Q: A loop tryptophan lies among the helix and strand residues that form this site on TolA, a cell envelope integrity protein from an unclassified Mesorhizobium. The binder is a nanobody.

The target sequence is: MHWLMVALSLAVSLVTSDYAAGAESASKQKAATYLSDKLVGCWNIPVSDEFVITRVHISLNRDGSLAAPPKILNPATEPQGKRFNDSAVRAITRCAPFTGLAAYLDSYQVWREITVNFDARVMSSSTQQK

The starting nanobody is: QVQLQESGGGLVQAGGSLRLSCTTSGFTLSDYDSSWFRQAPGEEREFVGAIDRYGFYTDYADSVKGRFTISRDNAKNTFYLQMNSLKTEDTAVYYCAASDPGSNWREEDVDYWGQGTQVTVSS

Here is the predicted structure of the unmutated complex.
């Protein structure tokens, strides 16, 4: 509602654009949530005293399969960081294809290229709450 | 008793940096998405940025993208907003927020709000 413009100026285009953008945004968020839920189940976090955040670019086909190998955006130079990088790539490869994305094809142009962060400090606290 | 409490606000010169913290209690932070909003005097509250409960996905308002970074530390029940390259236009009351996963991170989707902390960027 907050991004709905008064329809009188460019009424048809603005109203249609706001509605389509709103529906696409909602479907994008659901697709991102689905991806997050799948990835948390596929990531074997390396045992380490230091944690490295891995940022990965994922390219996806409409069926949720990988359209290209995952690309690390911040490749590590140290062996421990490379272990975290490799674990992120393995998690994505194990979970692919992300077949549940078929429910969100109306936002494919948004999730076909997505960047995700692998941050073990976030995941460590999830297990500690139990 | 659910609580979100912002800290780290204050006065800073343009070009400077601040780090805001949101300390949470009374709910399981790792079950929620975390977000920041801000409100300048006479303006509506606007979205600043958000991070999903597992940290895989983040999003930011265009006006702050590349300058602000949201992060979270679920073991400390805390999430953060690192603000760099501050501009006078960033002057506002900043609110932390928690919402159900899969929401649109809009103001109306927020389940819990903080009390707000003032950030003032002087020229």
């Amino acid at each position: 509602m907050h991004w709905l413009m008064v329809a009188l100026s460019l009424a048809v285009s603005l109203v249609t654009s706001d509605y389509a953008a709103g529906a696409e945004s909602a479907s994008k968020q659901k697709a991102a949530t689905y991806l997050s839920d799948k990835l948390v189940g596929c990531w074997n976090i390396p045992v380490s005293d230091e944690f490295v955040i891995t940022r990965v670019h994922i390219s996806l086909n409409r069926d949720g399969s990988l359209a290209a190998p995952p690309k690390i955006l911040n490749p590590a130079t140290e062996p421990q960081g490379k272990r975290f990088n490799d674990s992120a790539v393995r998690a994505i490869t194990r979970c692919a294809p992300f077949t549940g994305l078929a429910a969100y094809l109306d936002s494919y142009q948004v999730w076909r290229e997505i960047t995700v962060n692998f941050d073990a400090r976030v995941m460590s606290s999830s297990t500690q709450q139990k | 008793q659910v609580q979100l409490q912002e800290s780290g606000g204050g006065l800073v010169q343009a070009g400077g940096s601040l780090r805001l913290s949101c300390t949470t209690s009374g709910f399981t932070l790792s079950d929620y998405d975390s977000s920041w909003f801000r409100q300048a005097p006479g303006e509506e509250r606007e979205f600043v940025g958000a991070i999903d409960r597992y940290g895989f996905y983040t999003d930011y308002a265009d006006s702050v993208k590349g300058r602000f970074t949201i992060s979270r530390d679920n073991a400390k029940n805390t999430f953060y907003l690192q603000m760099n390259s501050l501009k006078t236009e960033d002057t506002a009351v900043y609110y932390c927020a928690a919402s159900d996963p899969g929401s649109n991170w809009r103001e109306e989707d927020v389940d819990y709000w903080g009390q707000g902390t003032q950030v003032t960027v002087s020229s």

How do the two fit together?

A: That tryptophan is the target's W43, which forms a nonpolar patch with L39, V40 and F118. The binder's CDR2 loop covers the patch and the adjoining helix surface, CDR3 meets the target from A26 to T33, and a framework loop lies by the target's V122 and S125. Numbering is sequential along each chain, with no antibody scheme. Every structure and binding outcome here is a computed prediction, and none is an experimental measurement. Each variant is compared with the reference, meaning the best design so far.

Q: What does R53L+R106T do to the starting design?

A: It makes a far poorer predicted binder, with no reliable pose. In the reference, R53 in CDR2 forms a salt bridge with the target's D37, while R106 in CDR3 only grazes the target's M1 and W3. Leucine cannot pair with a carboxylate, so the lost bridge is a plausible cause, though the two substitutions are not separated.

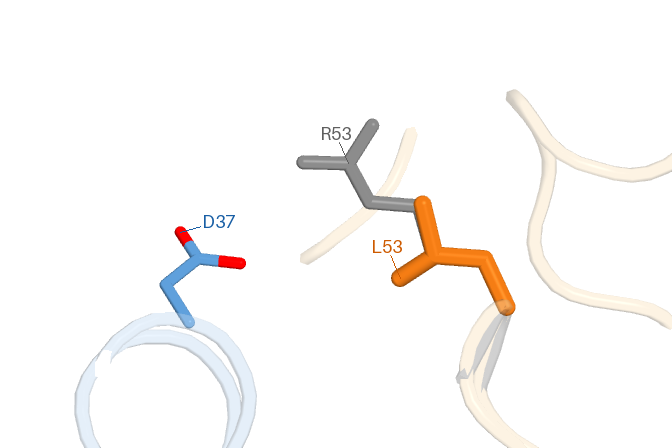
R53L laid onto the reference pose near the target's D37, with the old side chain gray, the new one orange and target residues blue. These views use one predicted model apiece and draw its polar contacts as dashes; the text counts only contacts that most of the models share.

Q: What about F56S, also in CDR2?

A: This variant is a much poorer predicted binder. F56 rests against the target's S36, L39, V40, W43 and F118, and its backbone hydrogen-bonds to that of the target's strand residue N117. With serine, no dependable pose emerges, probably because a small polar side chain leaves the nonpolar patch uncovered.

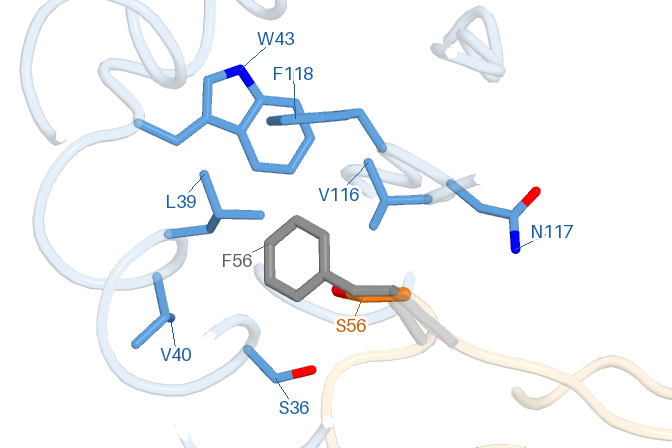
F56S laid onto the reference pose, by the target's L39, V40, W43 and F118.

Q: How does Y54D fare?

A: It is a far poorer predicted binder. Y54 in CDR2 lies against the target's S36, D37, V40 and M123, whereas the variant cannot be placed with confidence. Aspartate removes the ring and would bring a negative charge near the target's D37, and either change could hurt.

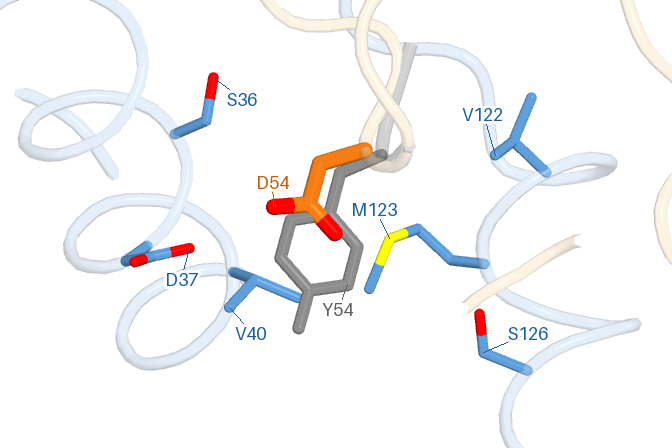
Y54D laid onto the reference pose, by the target's S36, D37, V40 and M123.

Q: And F56N?

A: Again the result is a much poorer predicted binder, with an uncertain pose. Asparagine is larger than serine, but its amide seeks hydrogen bonds and seems ill suited to the target's L39, V40, W43 and F118, which the phenyl ring covers.

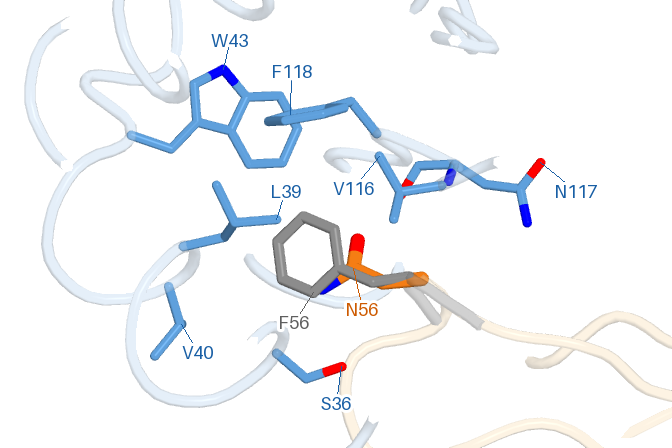
F56N laid onto the reference pose, with the target's L39, V40, W43 and F118.

Q: What happens with Y54T+S103N?

A: The pair gives a poorer predicted binder. T54 still touches the target's S36 and V40 but loses tyrosine's contacts with D37 and M123. Position 103 in CDR3 just brushes the target's Q29 either way, and the binder's T58 gains a hydrogen bond to the target's N117. Threonine's shorter reach may explain the decline, but a contribution from S103N cannot be excluded.

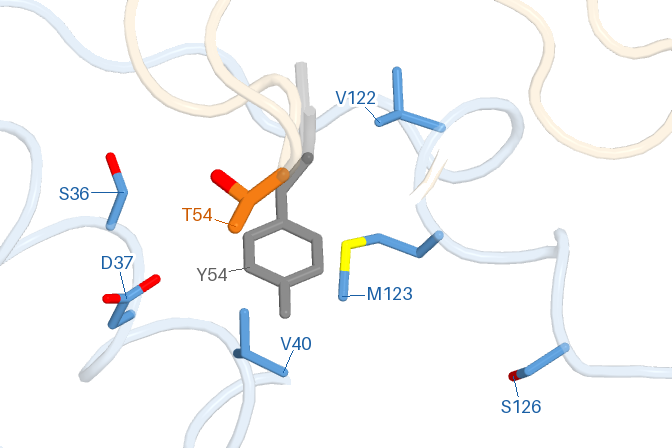
Y54T beside the target's S36, D37, V40 and M123.

Q: What does F56Y do?

A: It yields a poorer predicted binder. The nanobody adopts a different pose, with Y56 against the target's L66, A68, P69 and P70 instead of the W43 patch. Tyrosine adds only a hydroxyl, which suggests that the patch lacks either the room or a polar partner for it.

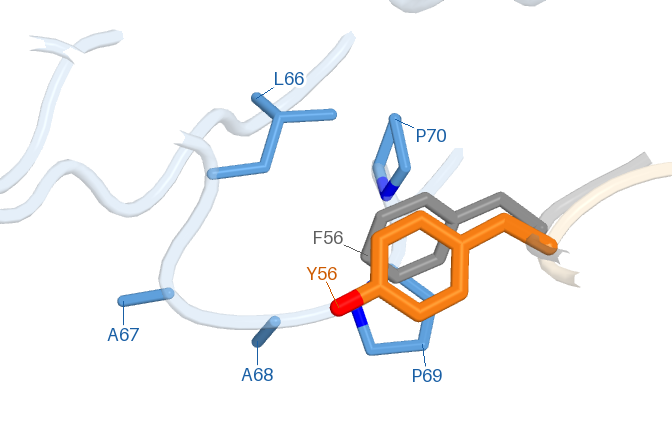
F56Y near the target's L66, A68, P69 and P70, with the old binder laid onto the new pose.

Q: How about Y54R?

A: That is a far poorer predicted binder, and no trustworthy pose replaces the tyrosine's contacts. Arginine could in principle pair with the target's D37, but a flexible, charged chain is probably a weak replacement for a ring against the target's V40 and M123.

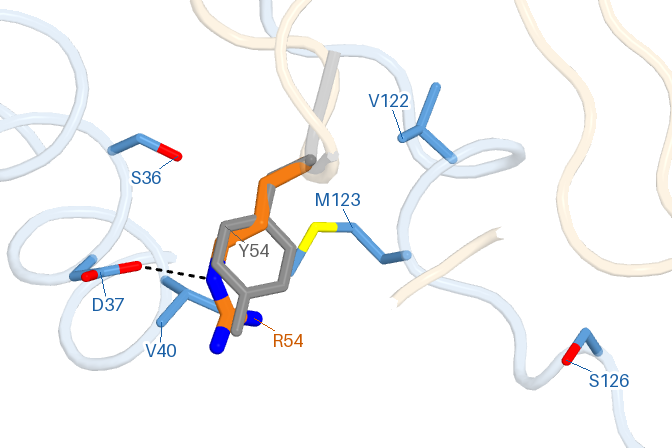
Y54R with the target's S36, D37, V40 and M123.

Q: And Y54V?

A: Valine also makes a much poorer predicted binder, whose placement is unresolved. Being nonpolar is apparently not enough here. A short, branched side chain probably cannot span the target from D37 to M123 as tyrosine does.

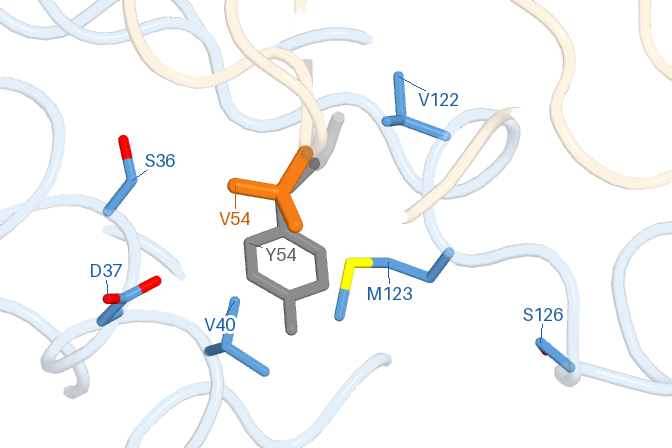
Y54V and the target's S36, D37, V40 and M123.

Q: What comes of Y57P in CDR2?

A: A poorer predicted binder results. Y57 hydrogen-bonds to the target's K28 and leans on K28, A32 and I114. P57 makes no lasting target contact, and the pose changes. Proline removes the aromatic ring and hydroxyl, and it may also distort the backbone next to the binder's F56.

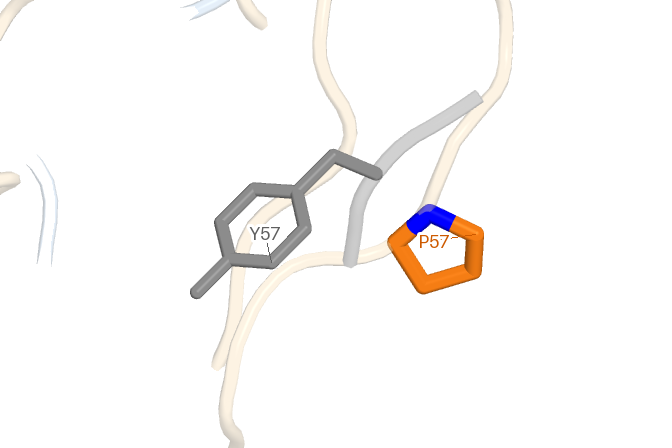
Y57P with the old binder laid onto the new pose and no target residue near enough to draw.

Q: What about N104Y in CDR3?

A: This is a better predicted binder, and it becomes the reference. N104 sits against the target's A26, whereas Y104 only skims the target's Q29. The backbone of the neighbouring binder residue S103, however, gains a hydrogen bond to Q29. The benefit may therefore be indirect, through how the loop settles on the helix.

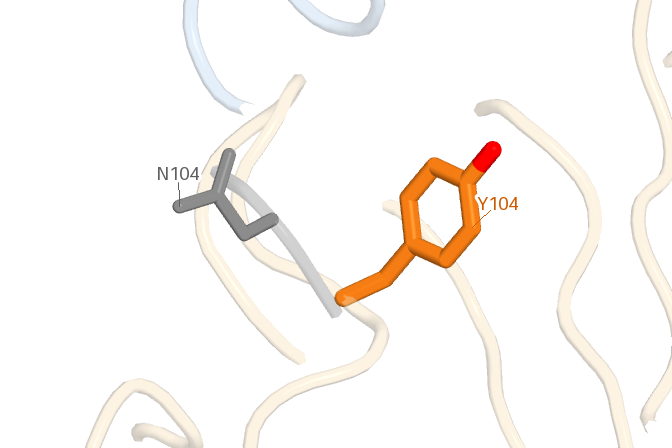
N104Y with the old binder laid onto the new pose and no target residue within drawing range.

Q: With N104Y carried forward, what does S30T+P101V do?

A: It makes a poorer predicted binder. In CDR1, T30 reaches the target's S125, where S30 has no stable contact. In CDR3, V101 loses proline's light touch on the target's T33. Elsewhere the binder gains F56 packing on the target's V116, a salt bridge from D59 to the target's K28, and a G102 backbone hydrogen bond to the target's Q29. But the binder's R53 and Y54 both let go of the target's D37, and S103 loses its bond to Q29. Those losses may outweigh the gains, and neither substitution can be singled out.

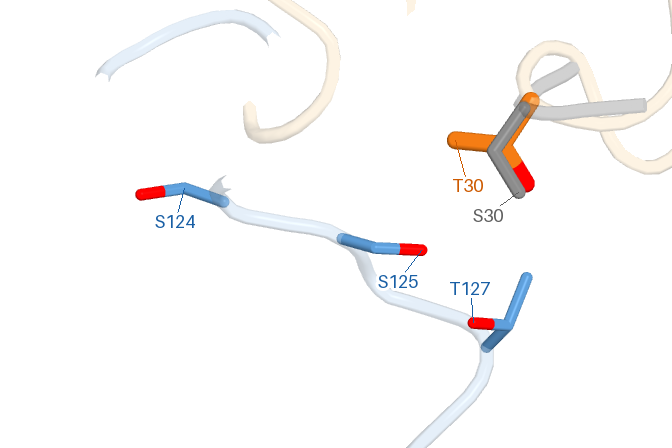
S30T near the target's S124, S125 and T127.

Q: And S30L?

A: Predicted binding is about unchanged, so the reference stays. Neither serine nor leucine holds a persistent contact with the target from this CDR1 position, which fits the lack of an effect.

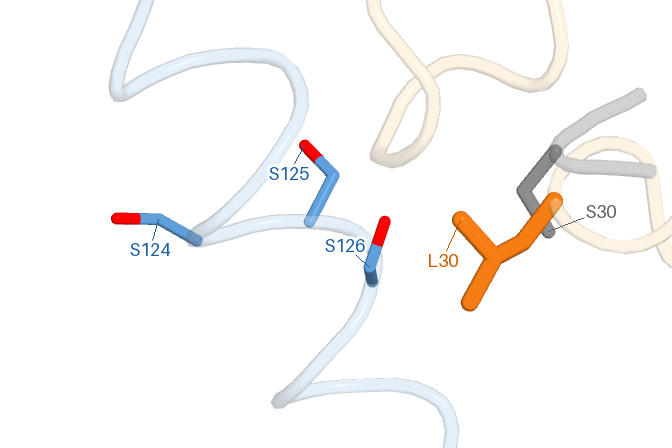
S30L near the target's S124, S125 and S126.

Q: How does F56H+W105Y turn out?

A: It is a far poorer predicted binder, lacking a reliable pose. In the reference, F56 covers the target's W43 patch and also reaches M123, while W105 in CDR3 rests on the target's Q29. A more polar ring at one position and a smaller one at the other could both weaken packing, and this variant cannot tell them apart.

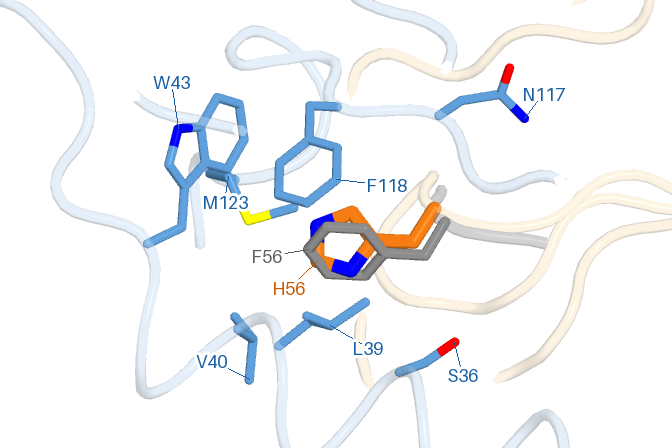
F56H laid onto the reference pose, by the target's L39, V40, W43, F118 and M123.

Q: What about S30L+S99Q?

A: Together they make a better predicted binder, and both join N104Y in the reference. L30 now nestles against the target's V122 and M123, while position 99 in CDR3 has no regular target contact before or after. In the framework, N74 gains hydrogen bonds to the target's backbone at R121 and S124, and A75 gains a backbone bond to S124. The binder's Y54 gives up its contact with the target's S36. Since S30L alone changes little, Q99 seems to matter, perhaps by shifting the loops, but whether it needs L30 is unknown.

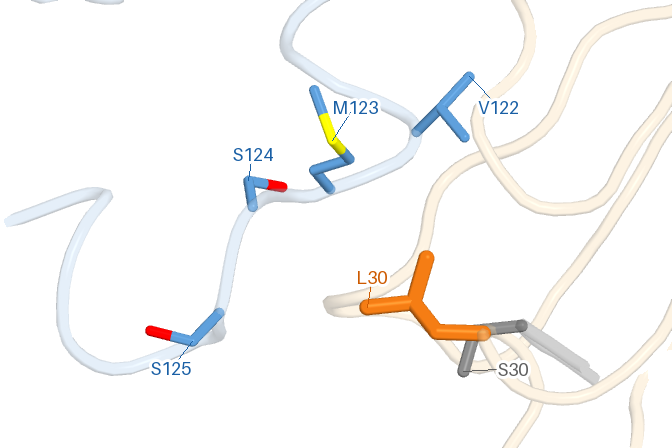
S30L beside the target's V122, M123, S124 and S125.

Q: What does S103Y do on that background?

A: The variant is a much poorer predicted binder. Position 103 keeps its backbone hydrogen bond to the target's Q29, yet L30 loses the target's V122 and A75 loses its bond to the target's S124. A bulky ring in CDR3 may tilt the nanobody and loosen those contacts, although the local contacts do not explain so large a drop.

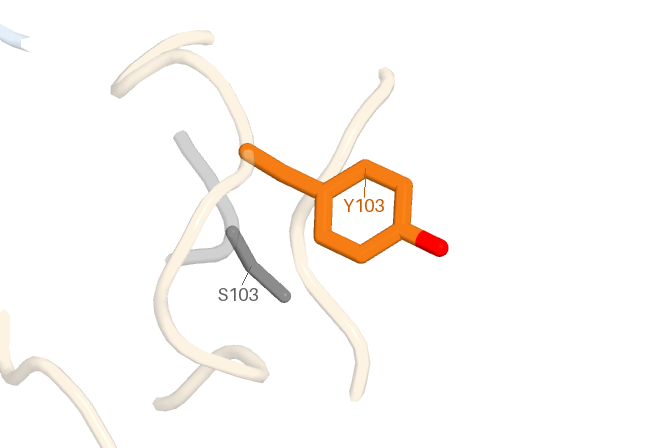
S103Y, with no target residue close enough to show.

Q: And G102K, next to it?

A: That one is a better predicted binder and is carried into the reference. Glycine and lysine both hydrogen-bond through their backbone to the target's K30, and no new salt bridge appears, so the contacts do not account for the gain. Replacing glycine may restrain CDR3 in a useful shape, but that is conjecture.

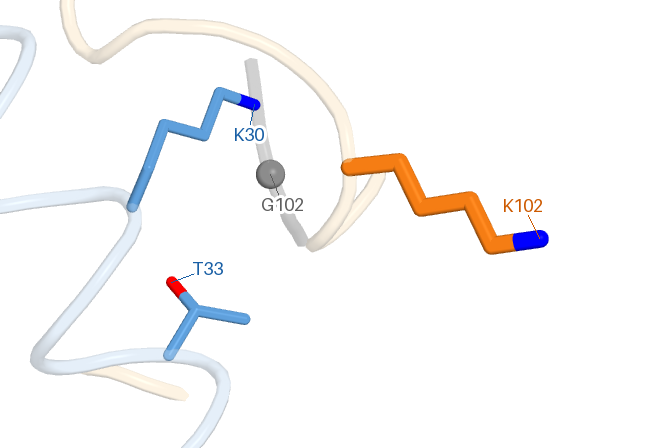
G102K near the target's K30 and T33.

Q: What does F56H do by itself?

A: It gives a far poorer predicted binder. H56 keeps the backbone pairing with the target's N117 and still touches S36, L39 and F118, but it loses V40 and W43. Meanwhile the binder's Y54 picks up the target's D37, and N74 bonds to the backbone of the target's V122. With the strand pairing intact, the likely cause is that a smaller, polar ring covers the patch incompletely.

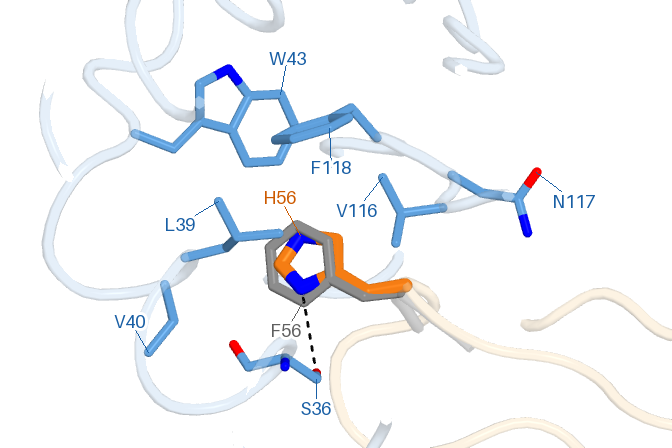
F56H among the target's S36, L39, V40, W43, N117 and F118.

Q: How does G55K in CDR2 fare?

A: It is a much poorer predicted binder. G55 makes only glancing contact with the target's N117 and V122, whereas K55 presses on D119 and V122 and forms a salt bridge with D119. Y54 gains the target's D37 and F56 the target's M123. However, the framework's D73 and N74 lose their packing and backbone bond, respectively, with the target's R121. A long side chain here may wedge the target away from the framework, costing more than the salt bridge provides.

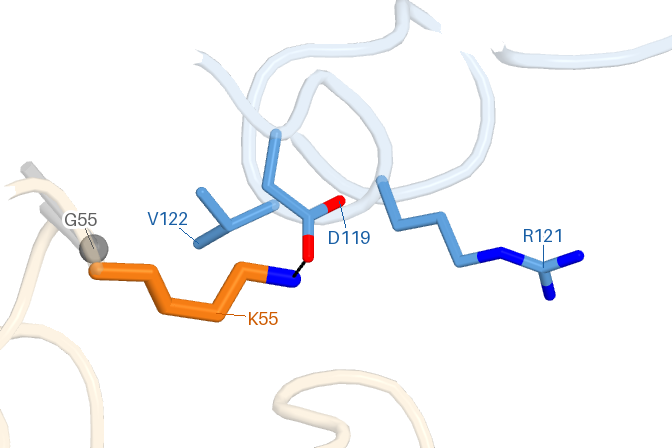
G55K beside the target's D119, R121 and V122.

Q: Which design is best overall?

A: It is the one carrying S30L+S99Q+G102K+N104Y, a far better predicted binder than the start, with a confidently modelled interface.

Its sequence is: QVQLQESGGGLVQAGGSLRLSCTTSGFTLLDYDSSWFRQAPGEEREFVGAIDRYGFYTDYADSVKGRFTISRDNAKNTFYLQMNSLKTEDTAVYYCAAQDPKSYWREEDVDYWGQGTQVTVSS

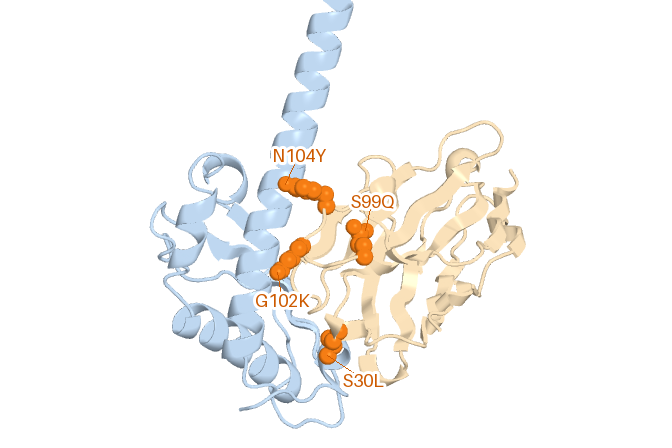
The whole final complex, with the target pale blue, the binder pale orange and the side chains that differ from the start as orange spheres.

Q: So what does this target want from a binder?

A: The predictions favor an aromatic CDR2. That means phenylalanine at 56 over the target's L39, V40, W43 and F118, with its backbone paired to N117; tyrosine at 54 against the target's V40 and M123; and tyrosine at 57 along the target's K28, A32 and I114. Beside these rings, the best design keeps D52 hydrogen-bonded to the target's S36 and the positive R53 paired with the target's D37.

Around that core, they favor K102 and Y104 in a CDR3 whose backbone bonds to the target's Q29 and K30. They also favor L30 and Q99 together, and a framework that holds the target's R121 through D73 and N74.

They disfavor smaller or more polar residues at binder position 56, even tyrosine, as well as short or charged ones at 54, proline at 57, lysine at 55 and tyrosine at 103. A new contact has to be weighed against whatever it displaces elsewhere in the modelled interface.